Side-chain changes in a minibinder against a bacterial STAS/SEC14 domain-containing protein

The target is a bacterial STAS/SEC14 domain-containing protein with this sequence: MVLHSLGFAKIVLLADDIAEVIIDQGVVMDLSMVNRYHDFLLSHLQAPFSLLINKINEYSYDFNAQMKIANIPQIKAMAIVTYTRQSEFTTQLLAETTYRQIVWNIQMFPQRDMALKWLYSQQLNVSVTANMTQAN

The starting binder has this sequence: DPDLEVLKKITLPFKEPNGKIIIDVVIIYEDKDGNRYFVVYDKNPKTGSLKVLLVLDLDMASPEQIEKIFQIFELILREMQQ

In silico complex, binder last:
């Protein structure tokens, strides 16, 4: 649909409440970038919204950015598409570093179409909220 | 960071689906206050330089989270022996 550039990332608005996120190759996300990214999502999507995180490019986070990324209550689900063992490893580790009070509805996929199908099911299913409180 | 003491260093050679070997380095640090960090780096094969991929604060993690972190690490190590 519409592609938006933040200078360090490209955001594709797939629906009013779904976006695809592609961080540019070689980016080291810092807190300023995280804040701009969160502000963009909050201003362009209807909450609660879901994200397709497409890890086609290699990128990383500095310490402060890692502690803050995706730590907003308006995110309903995140589907992560990974294409390498390295990104699978780092994504698994990142998912385990969230605070106990913040439980991500997150799932990894090897293919974009699988991730999208799962995301659409998550966004349409209002009754899933009870199950999310049980998720790790 | 000049104030960090290295507690442990482990090299992880990943075999990617395309057959390429990617080398990560995991370093566990302790700072002056006793806080411990689990840091994953990507190693540049030409220069040997390290680029940070992920920083995990082990003292902010619960025992269950630490166990899961090391379970993920153990699975990777076991796969590399194949």
């Amino acid at each position: 649909m519409v592609l938006h550039s933040l200078g360090f990332a490209k955001i594709v608005l797939l629906a009013d409440d779904i976006a695809e996120v592609i961080i540019d190759q070689g980016v080291v996300m810092d807190l300023s970038m995280v804040n701009r990214y969160h502000d963009f999502l909050l201003s362009h999507l209807q909450a609660p919204f879901s994200l397709l995180i497409n890890k086609i490019n290699e990128y990383s986070y500095d310490f402060n950015a890692q502690m803050k990324i995706a730590n907003i209550p308006q995110i309903k689900a995140m589907a992560i598409v990974t294409y390498t063992r390295q990104s699978e490893f780092t994504t698994q580790l990142l998912a385990e570093t969230t605070y106990r009070q913040i439980v991500w509805n997150i799932q990894m996929f090897p293919q974009r179409d699988m991730a999208l199908k799962w995301l659409y099911s998550q966004q349409l299913n209002v009754s899933v909220t009870a199950n999310m409180t049980q998720a790790n | 960071d000049p104030d960090l003491e290295v507690l442990k260093k482990i090299t992880l050679p990943f075999k990617e689906p395309n057959g390429k070997i990617i080398i990560d380095v995991v370093i566990i640090y302790e700072d002056k206050d006793g806080n411990r960090y689990f840091v994953v780096y990507d190693k540049n094969p030409k220069t040997g330089s390290l680029k940070v991929l992920l920083v995990l604060d082990l003292d902010m993690a619960s025992p269950e989270q630490i166990e899961k972190i090391f379970q993920i690490f153990e699975l990777i190590l076991r796969e590399m022996q194949q």

All structures and binding effects here are model predictions, so experiments might show something different.

The first design changes the binder by Phe38Lys and Ser62Asp. Phe38, on the third strand, grazes target Leu93, while the loop residue Ser62 has no consistent contact. The predicted effect is strongly negative, and the starting sequence remains the working design. No reliable bound arrangement emerges. A charged lysine may be poorly suited beside a leucine, though the two changes cannot be separated.

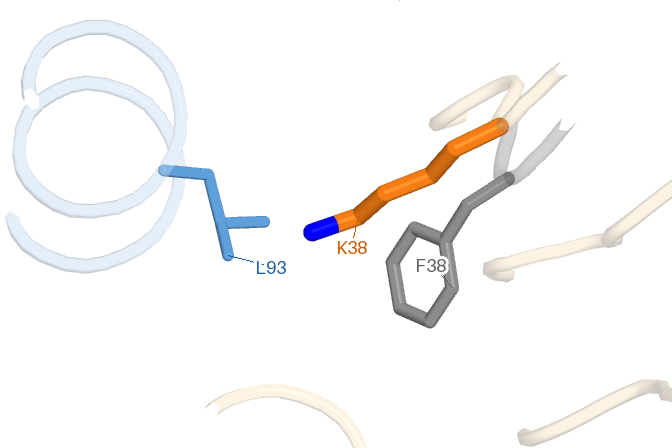
Phe38Lys is overlaid on the earlier pose near target Leu93, with the old side chain gray, the new one orange and target residues blue. The close-ups each come from a single predicted structure, whose polar contacts are dashed; the description keeps to bonds found in a majority of the models.

Next comes Phe73Val, in the binder's helix, where the phenylalanine only brushes target Phe89. Predicted binding is greatly improved, and this becomes the working design. Val73 packs against Phe89, and binder Lys68 gains a salt bridge to target Glu96, although binder Leu56 leaves target Leu93. The smaller hydrophobic side chain probably lets the helix settle more snugly against the target.

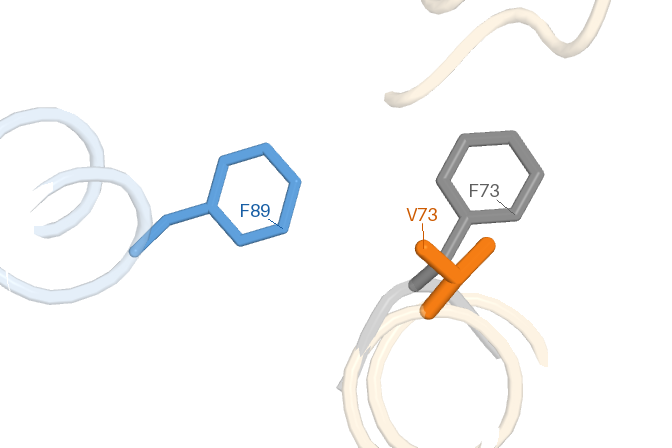
Phe73Val is shown with target Phe89.

Phe14Gln is paired with Arg78Glu. Phe14, on the first strand, rests against target Arg85 and Phe89, whereas Arg78 in the helix has no regular partner on the target. The pair is predicted to be highly damaging and is dropped. The binder cannot be placed with confidence, plausibly because glutamine lacks the broad, flat face that suits both an arginine and an aromatic ring.

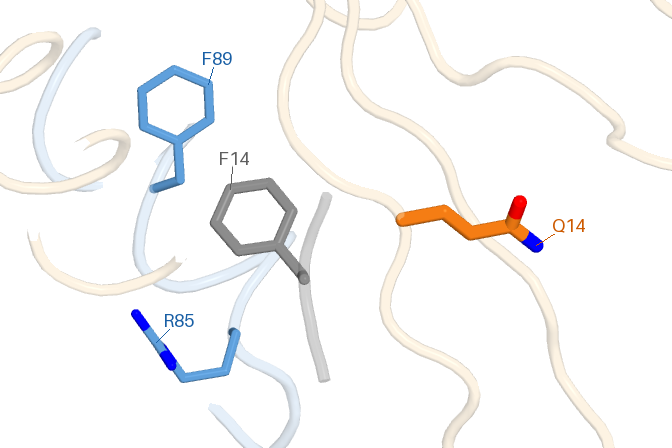
Phe14Gln is overlaid on the earlier pose beside target Arg85 and Phe89.

Phe14Asp replaces the same ring, now alongside Glu16Gln. Glu16 lies against target Thr84 and Arg85 and hydrogen bonds to the backbone of target Arg85 and Gln86. Predicted binding is sharply reduced, so the working design stands. There is no dependable complex to inspect, but removing the ring while altering its neighbour may loosen the first strand's hold.

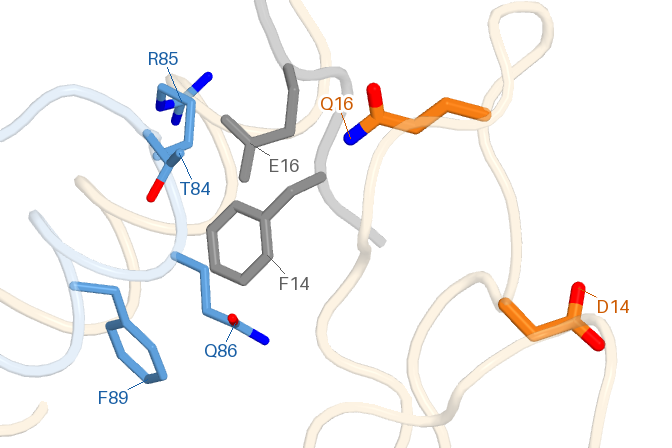
Phe14Asp and Glu16Gln are overlaid on the earlier pose with target Thr84, Arg85, Gln86 and Phe89.

The following design combines Ile22Val and Leu75Gln. Ile22, on the second strand, contacts target Gln86, and Leu75 in the helix makes no lasting contact. The modelled interface improves, and both changes are carried forward. Val22 still meets Gln86, Gln75 stays unengaged, and binder Ile72 now reaches target Glu96. Less bulk beside Gln86 or a more polar helix surface could each be responsible.

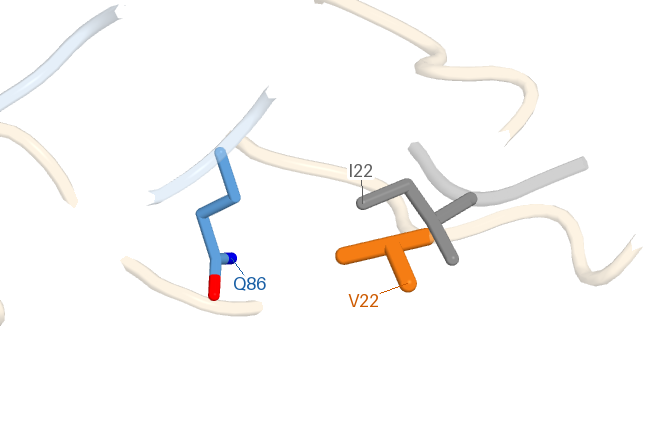
Ile22Val is shown with target Gln86.

Phe14His and Asp57Glu come next. Phe14 now touches target Arg85, Gln86 and Phe89, and Asp57, on the fourth strand, makes a backbone hydrogen bond with target Tyr99. The combination is predicted to be severely deleterious and is set aside. His14 keeps only Arg85, and Glu57 disengages, although binder Lys20 gains a salt bridge to target Glu58. Histidine is aromatic, but may be too small and polar to substitute here.

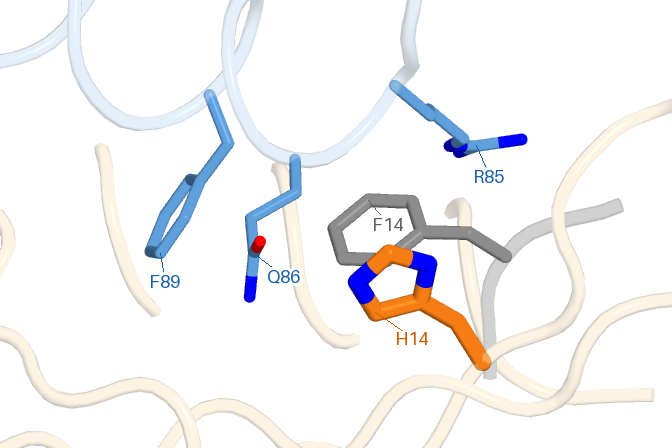
Phe14His is shown with target Arg85, Gln86 and Phe89.

Another design carries Leu53Asn and Gln65Ser. Leu53, on the fourth strand, sits against target Gln86 and Thr90, while Gln65 in the helix skims target Glu96, Thr97 and Thr98. Predicted binding is essentially unchanged, and neither change is kept. Asn53 lightly touches target Ser60, Tyr61 and Thr90, Ser65 hydrogen bonds to the Glu96 backbone, and binder Asp57 loses its bond to target Tyr99. The gains and losses may cancel.

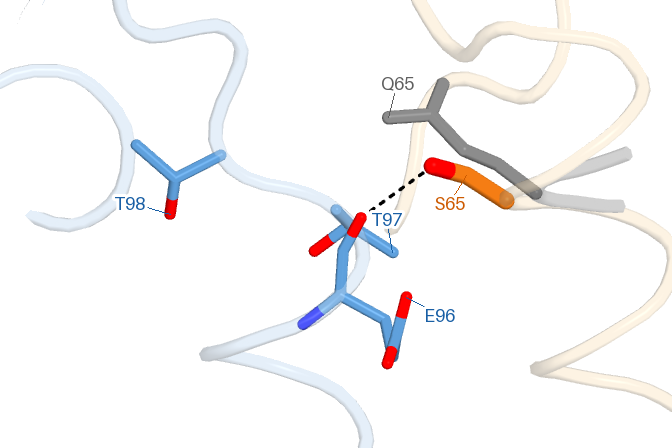
Gln65Ser is shown with target Glu96, Thr97 and Thr98.

Leu12Tyr and Val73Glu alter two residues that pack against target Phe89, from the first strand and the helix respectively. The predicted effect is negative, and the working design stays. Tyr12 only grazes the ring and Glu73 loses contact, while binder Asp57 picks up target Phe63. Phe89 seems to prefer nonpolar neighbours, though either change could account for the decline.

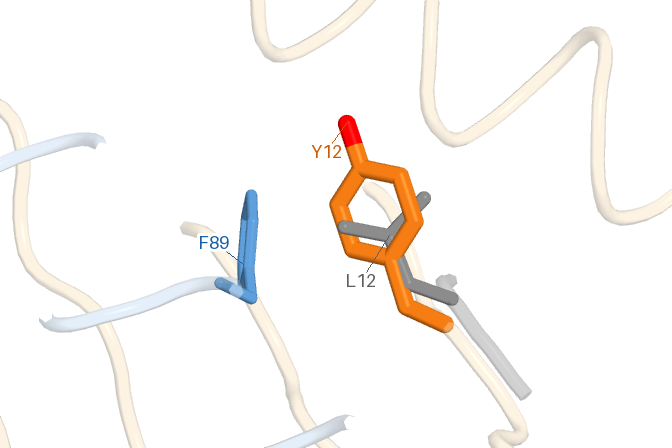
Leu12Tyr is shown with target Phe89.

Glu16Lys reverses the charge of the residue that lies on target Thr84 and Arg85 and bonds to the backbone of Arg85 and Gln86. It is predicted to be neutral and is not adopted. Lys16 trades those contacts for a salt bridge to target Glu58, and binder Val22 and Asp42 lose their interactions with target Gln86. The new charge pair may make up the difference.

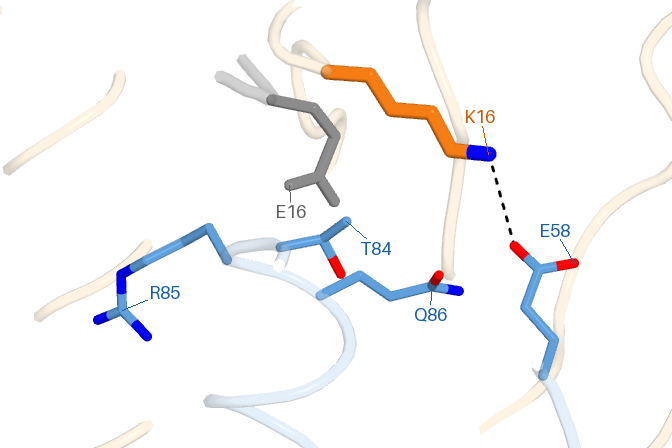
Glu16Lys is shown with target Glu58, Thr84, Arg85 and Gln86.

Asp24Tyr arrives with Met80Trp. Asp24, on the second strand, touches and hydrogen bonds to target Gln86, while Met80, late in the helix, has no stable contact. The modelled interface deteriorates badly, and both are discarded. Tyr24 keeps the Gln86 interactions and adds target Phe89, but binder Val26 loses Phe89, and binder Asp42 and Leu53 lose their interactions with Gln86. The tyrosine may crowd out its neighbours, though the tryptophan could also contribute.

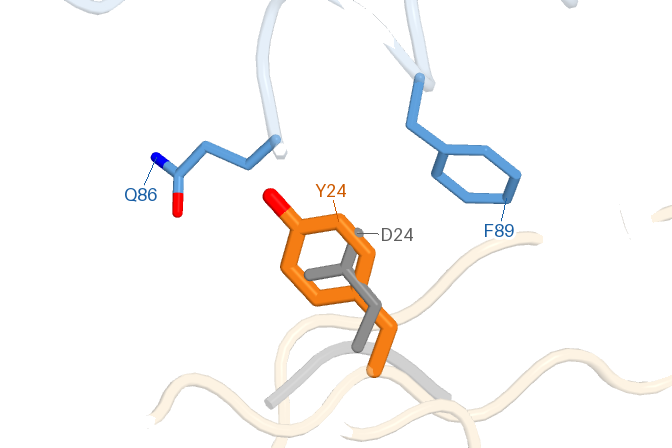
Asp24Tyr is shown with target Gln86 and Phe89.

The next pair is Asp42Leu and Ile76Val. Asp42, on the third strand, hydrogen bonds to target Gln86, and Ile76 in the helix leans on target Phe89. Together they are predicted to be beneficial, and both enter the working design. Val76 retains Phe89, Leu42 has no persistent contact, and binder Leu54 gains target Thr90. Binder Glu16 loses its packing on target Arg85 and its bonds to the target backbone, ending up near the like-charged target Glu58. These contacts do not readily explain the gain.

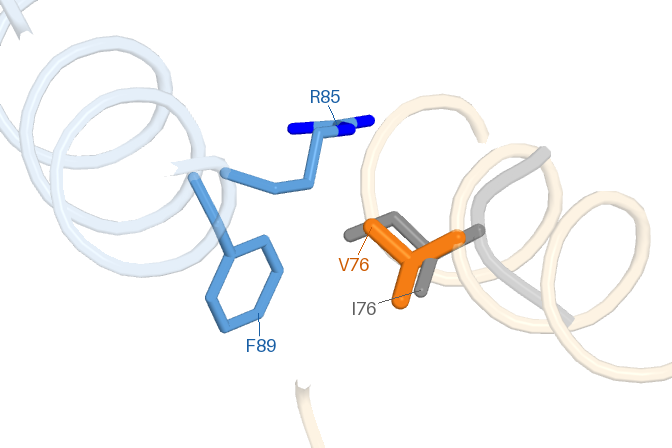
Ile76Val is shown with target Arg85 and Phe89.

Phe14Ile and Gln75Trp replace the ring spanning target Arg85, Gln86 and Phe89 and a glutamine that now brushes Arg85. Predicted binding is greatly reduced, and neither is retained. Ile14 reaches only Arg85 and Trp75 finds no partner, even as binder Leu53 gains packing on target Gln86 and Thr90. This suggests that hydrophobicity without the ring's reach is insufficient at position 14.

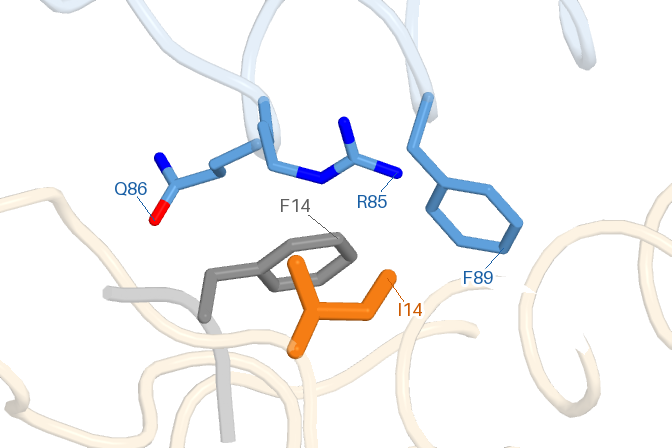
Phe14Ile is shown with target Arg85, Gln86 and Phe89.

Leu54Phe changes a fourth-strand residue lying against target Thr90 and Leu93. It is predicted to be tolerated, with no clear gain, so leucine stays. Phe54 contacts target Gln66, Leu93 and Thr97, and binder Ile69 also reaches Thr97. However, binder Val26 and Met60 part from target Phe89 and Tyr99 respectively, so the larger side chain appears to redistribute the packing.

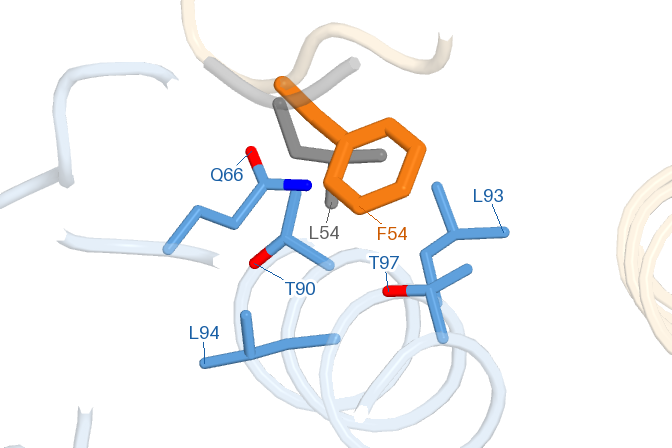
Leu54Phe is shown with target Gln66, Thr90, Leu93, Leu94 and Thr97.

Gln65Ala shortens the helix residue that skims target Glu96, Thr97 and Thr98. The predicted effect is neutral, leaving the working design as it is. Ala65 keeps just a faint contact with Glu96. As the earlier serine also suggests, the long glutamine side chain probably contributes little.

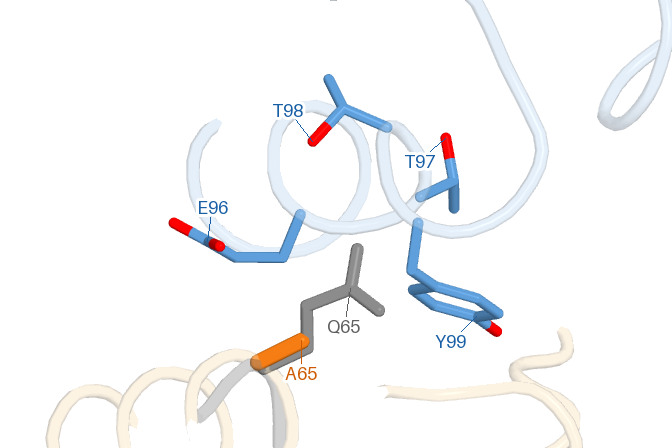
Gln65Ala is shown with target Glu96, Thr97, Thr98 and Tyr99.

Phe14Asp returns, this time with Asp24Ser. Phe14 covers target Arg85, Gln86 and Phe89, and Asp24 both packs against and bonds to Gln86. The design is predicted to be very damaging and is not kept. Asp14 forms a salt bridge with Arg85, Ser24 keeps only the hydrogen bond, and binder Glu16 regains its bonds to the target backbone. These polar interactions apparently cannot replace the lost packing.

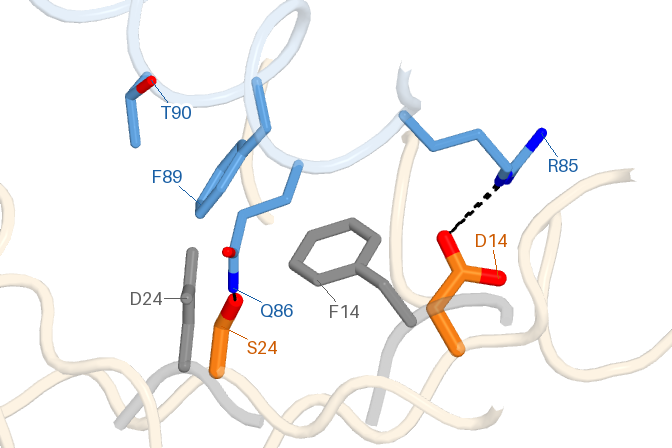
Phe14Asp and Asp24Ser are shown with target Arg85, Gln86, Phe89 and Thr90.

Met60Trp is combined with Gln75Arg. Met60, in a loop, rests on target Tyr99, and Gln75 lightly touches target Arg85. The modelled interface deteriorates sharply, and the pair is dropped. With no trustworthy placement of the binder, the cause is uncertain: tryptophan may be too bulky beside Tyr99, or the new arginine may repel Arg85.

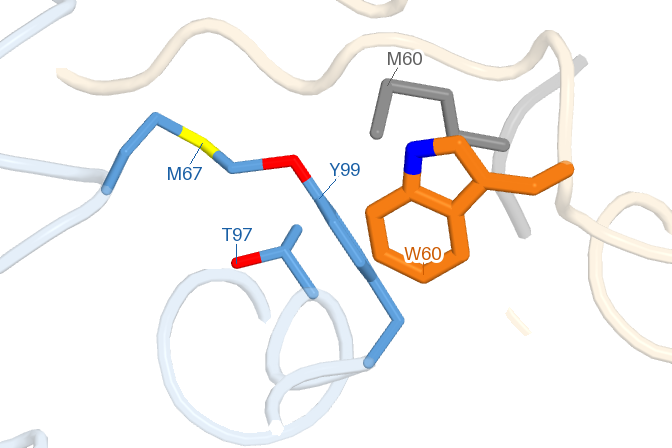
Met60Trp is overlaid on the earlier pose with target Met67, Thr97 and Tyr99.

Pro17Ile alters a loop residue in glancing contact with target Tyr83 and Thr84. This single change is predicted to be strongly deleterious, so proline stays. No convincing complex is obtained. Because proline restricts the backbone, its likely role is to shape the loop after the first strand.

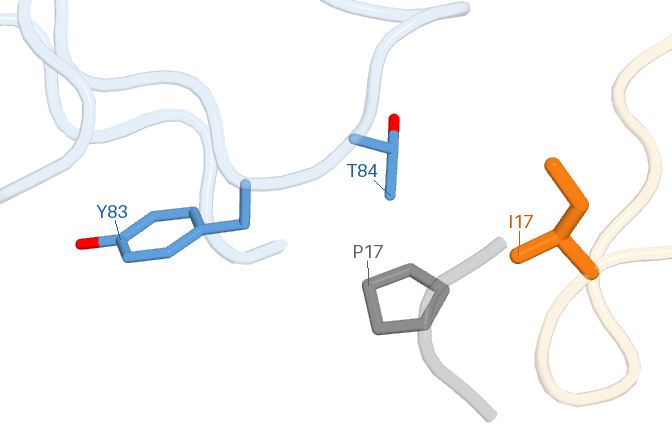
Pro17Ile is overlaid on the earlier pose with target Tyr83 and Thr84.

Lys9Thr changes a first-strand residue with no sustained target contact. Predicted binding is about the same, and the working design keeps lysine. Thr9 does not engage the target either, which probably explains the indifference.

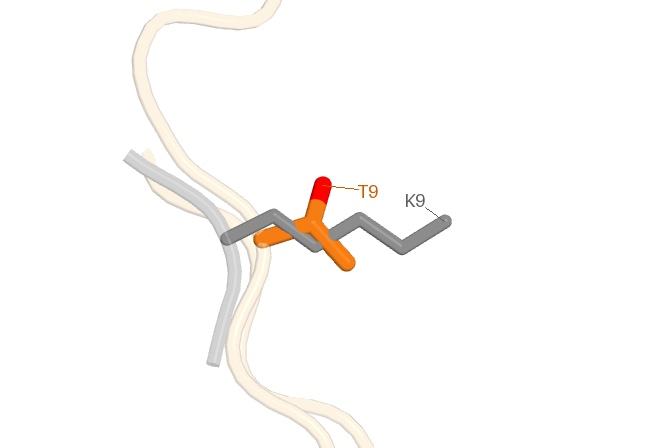
Lys9Thr is shown with no target residue near enough to draw.

Phe14Ile is then joined by Glu16His. Phe14 lies across target Arg85, Gln86 and Phe89, while Glu16 touches target Thr84 and sits near target Glu58. The predicted effect is heavily negative, and neither change is taken up. The binder has no well-defined position on the target. Since position 16 accepts lysine, loss of the ring is the likelier cause, although His16 is not tested alone.

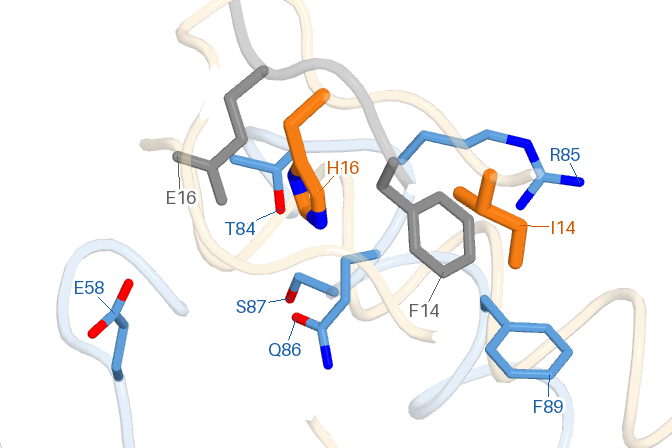
Phe14Ile and Glu16His are overlaid on the earlier pose with target Glu58, Thr84, Arg85, Gln86, Ser87 and Phe89.

The best design in the series carries Ile22Val, Asp42Leu, Phe73Val, Leu75Gln and Ile76Val. Its interface is modelled with confidence, and its predicted binding is greatly improved over the start. Its sequence is: DPDLEVLKKITLPFKEPNGKIVIDVVIIYEDKDGNRYFVVYLKNPKTGSLKVLLVLDLDMASPEQIEKIFQIVEQVLREMQQ

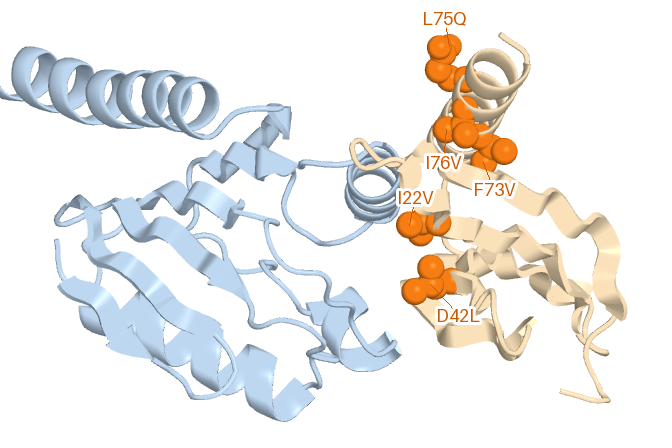
The whole final complex is shown with the target pale blue, the binder pale orange and the side chains that differ from the start as orange spheres.

The predictions favor a binder that surrounds target Phe89 and Leu93 with well-fitted nonpolar side chains. Binder Leu12, Phe14, Val26, Ile72, Val73 and Val76 gather around Phe89, while binder Phe38, Leu54, Ile69 and Ile72 cover Leu93. Valine over phenylalanine at position 73 is the one gain traced to a single change. Position 14 appears to need phenylalanine: every design replacing it fares far worse, although each also carries a second change.

Around this core, the favored binder keeps Asp24 hydrogen bonded to target Gln86, Glu79 paired with target Arg85 and Met60 against target Tyr99. Its Val55 packs on target Phe63 and makes a backbone hydrogen bond with target Gln66, and its loop retains Pro17. Binder positions 9, 16, 53, 54 and 65 allow some variation. The predictions argue against replacing that proline and, less certainly because the changes come in pairs, against charged side chains at positions 38 and 73, large aromatics at positions 24 and 60, and trading the packing around target Phe89 for polar contacts.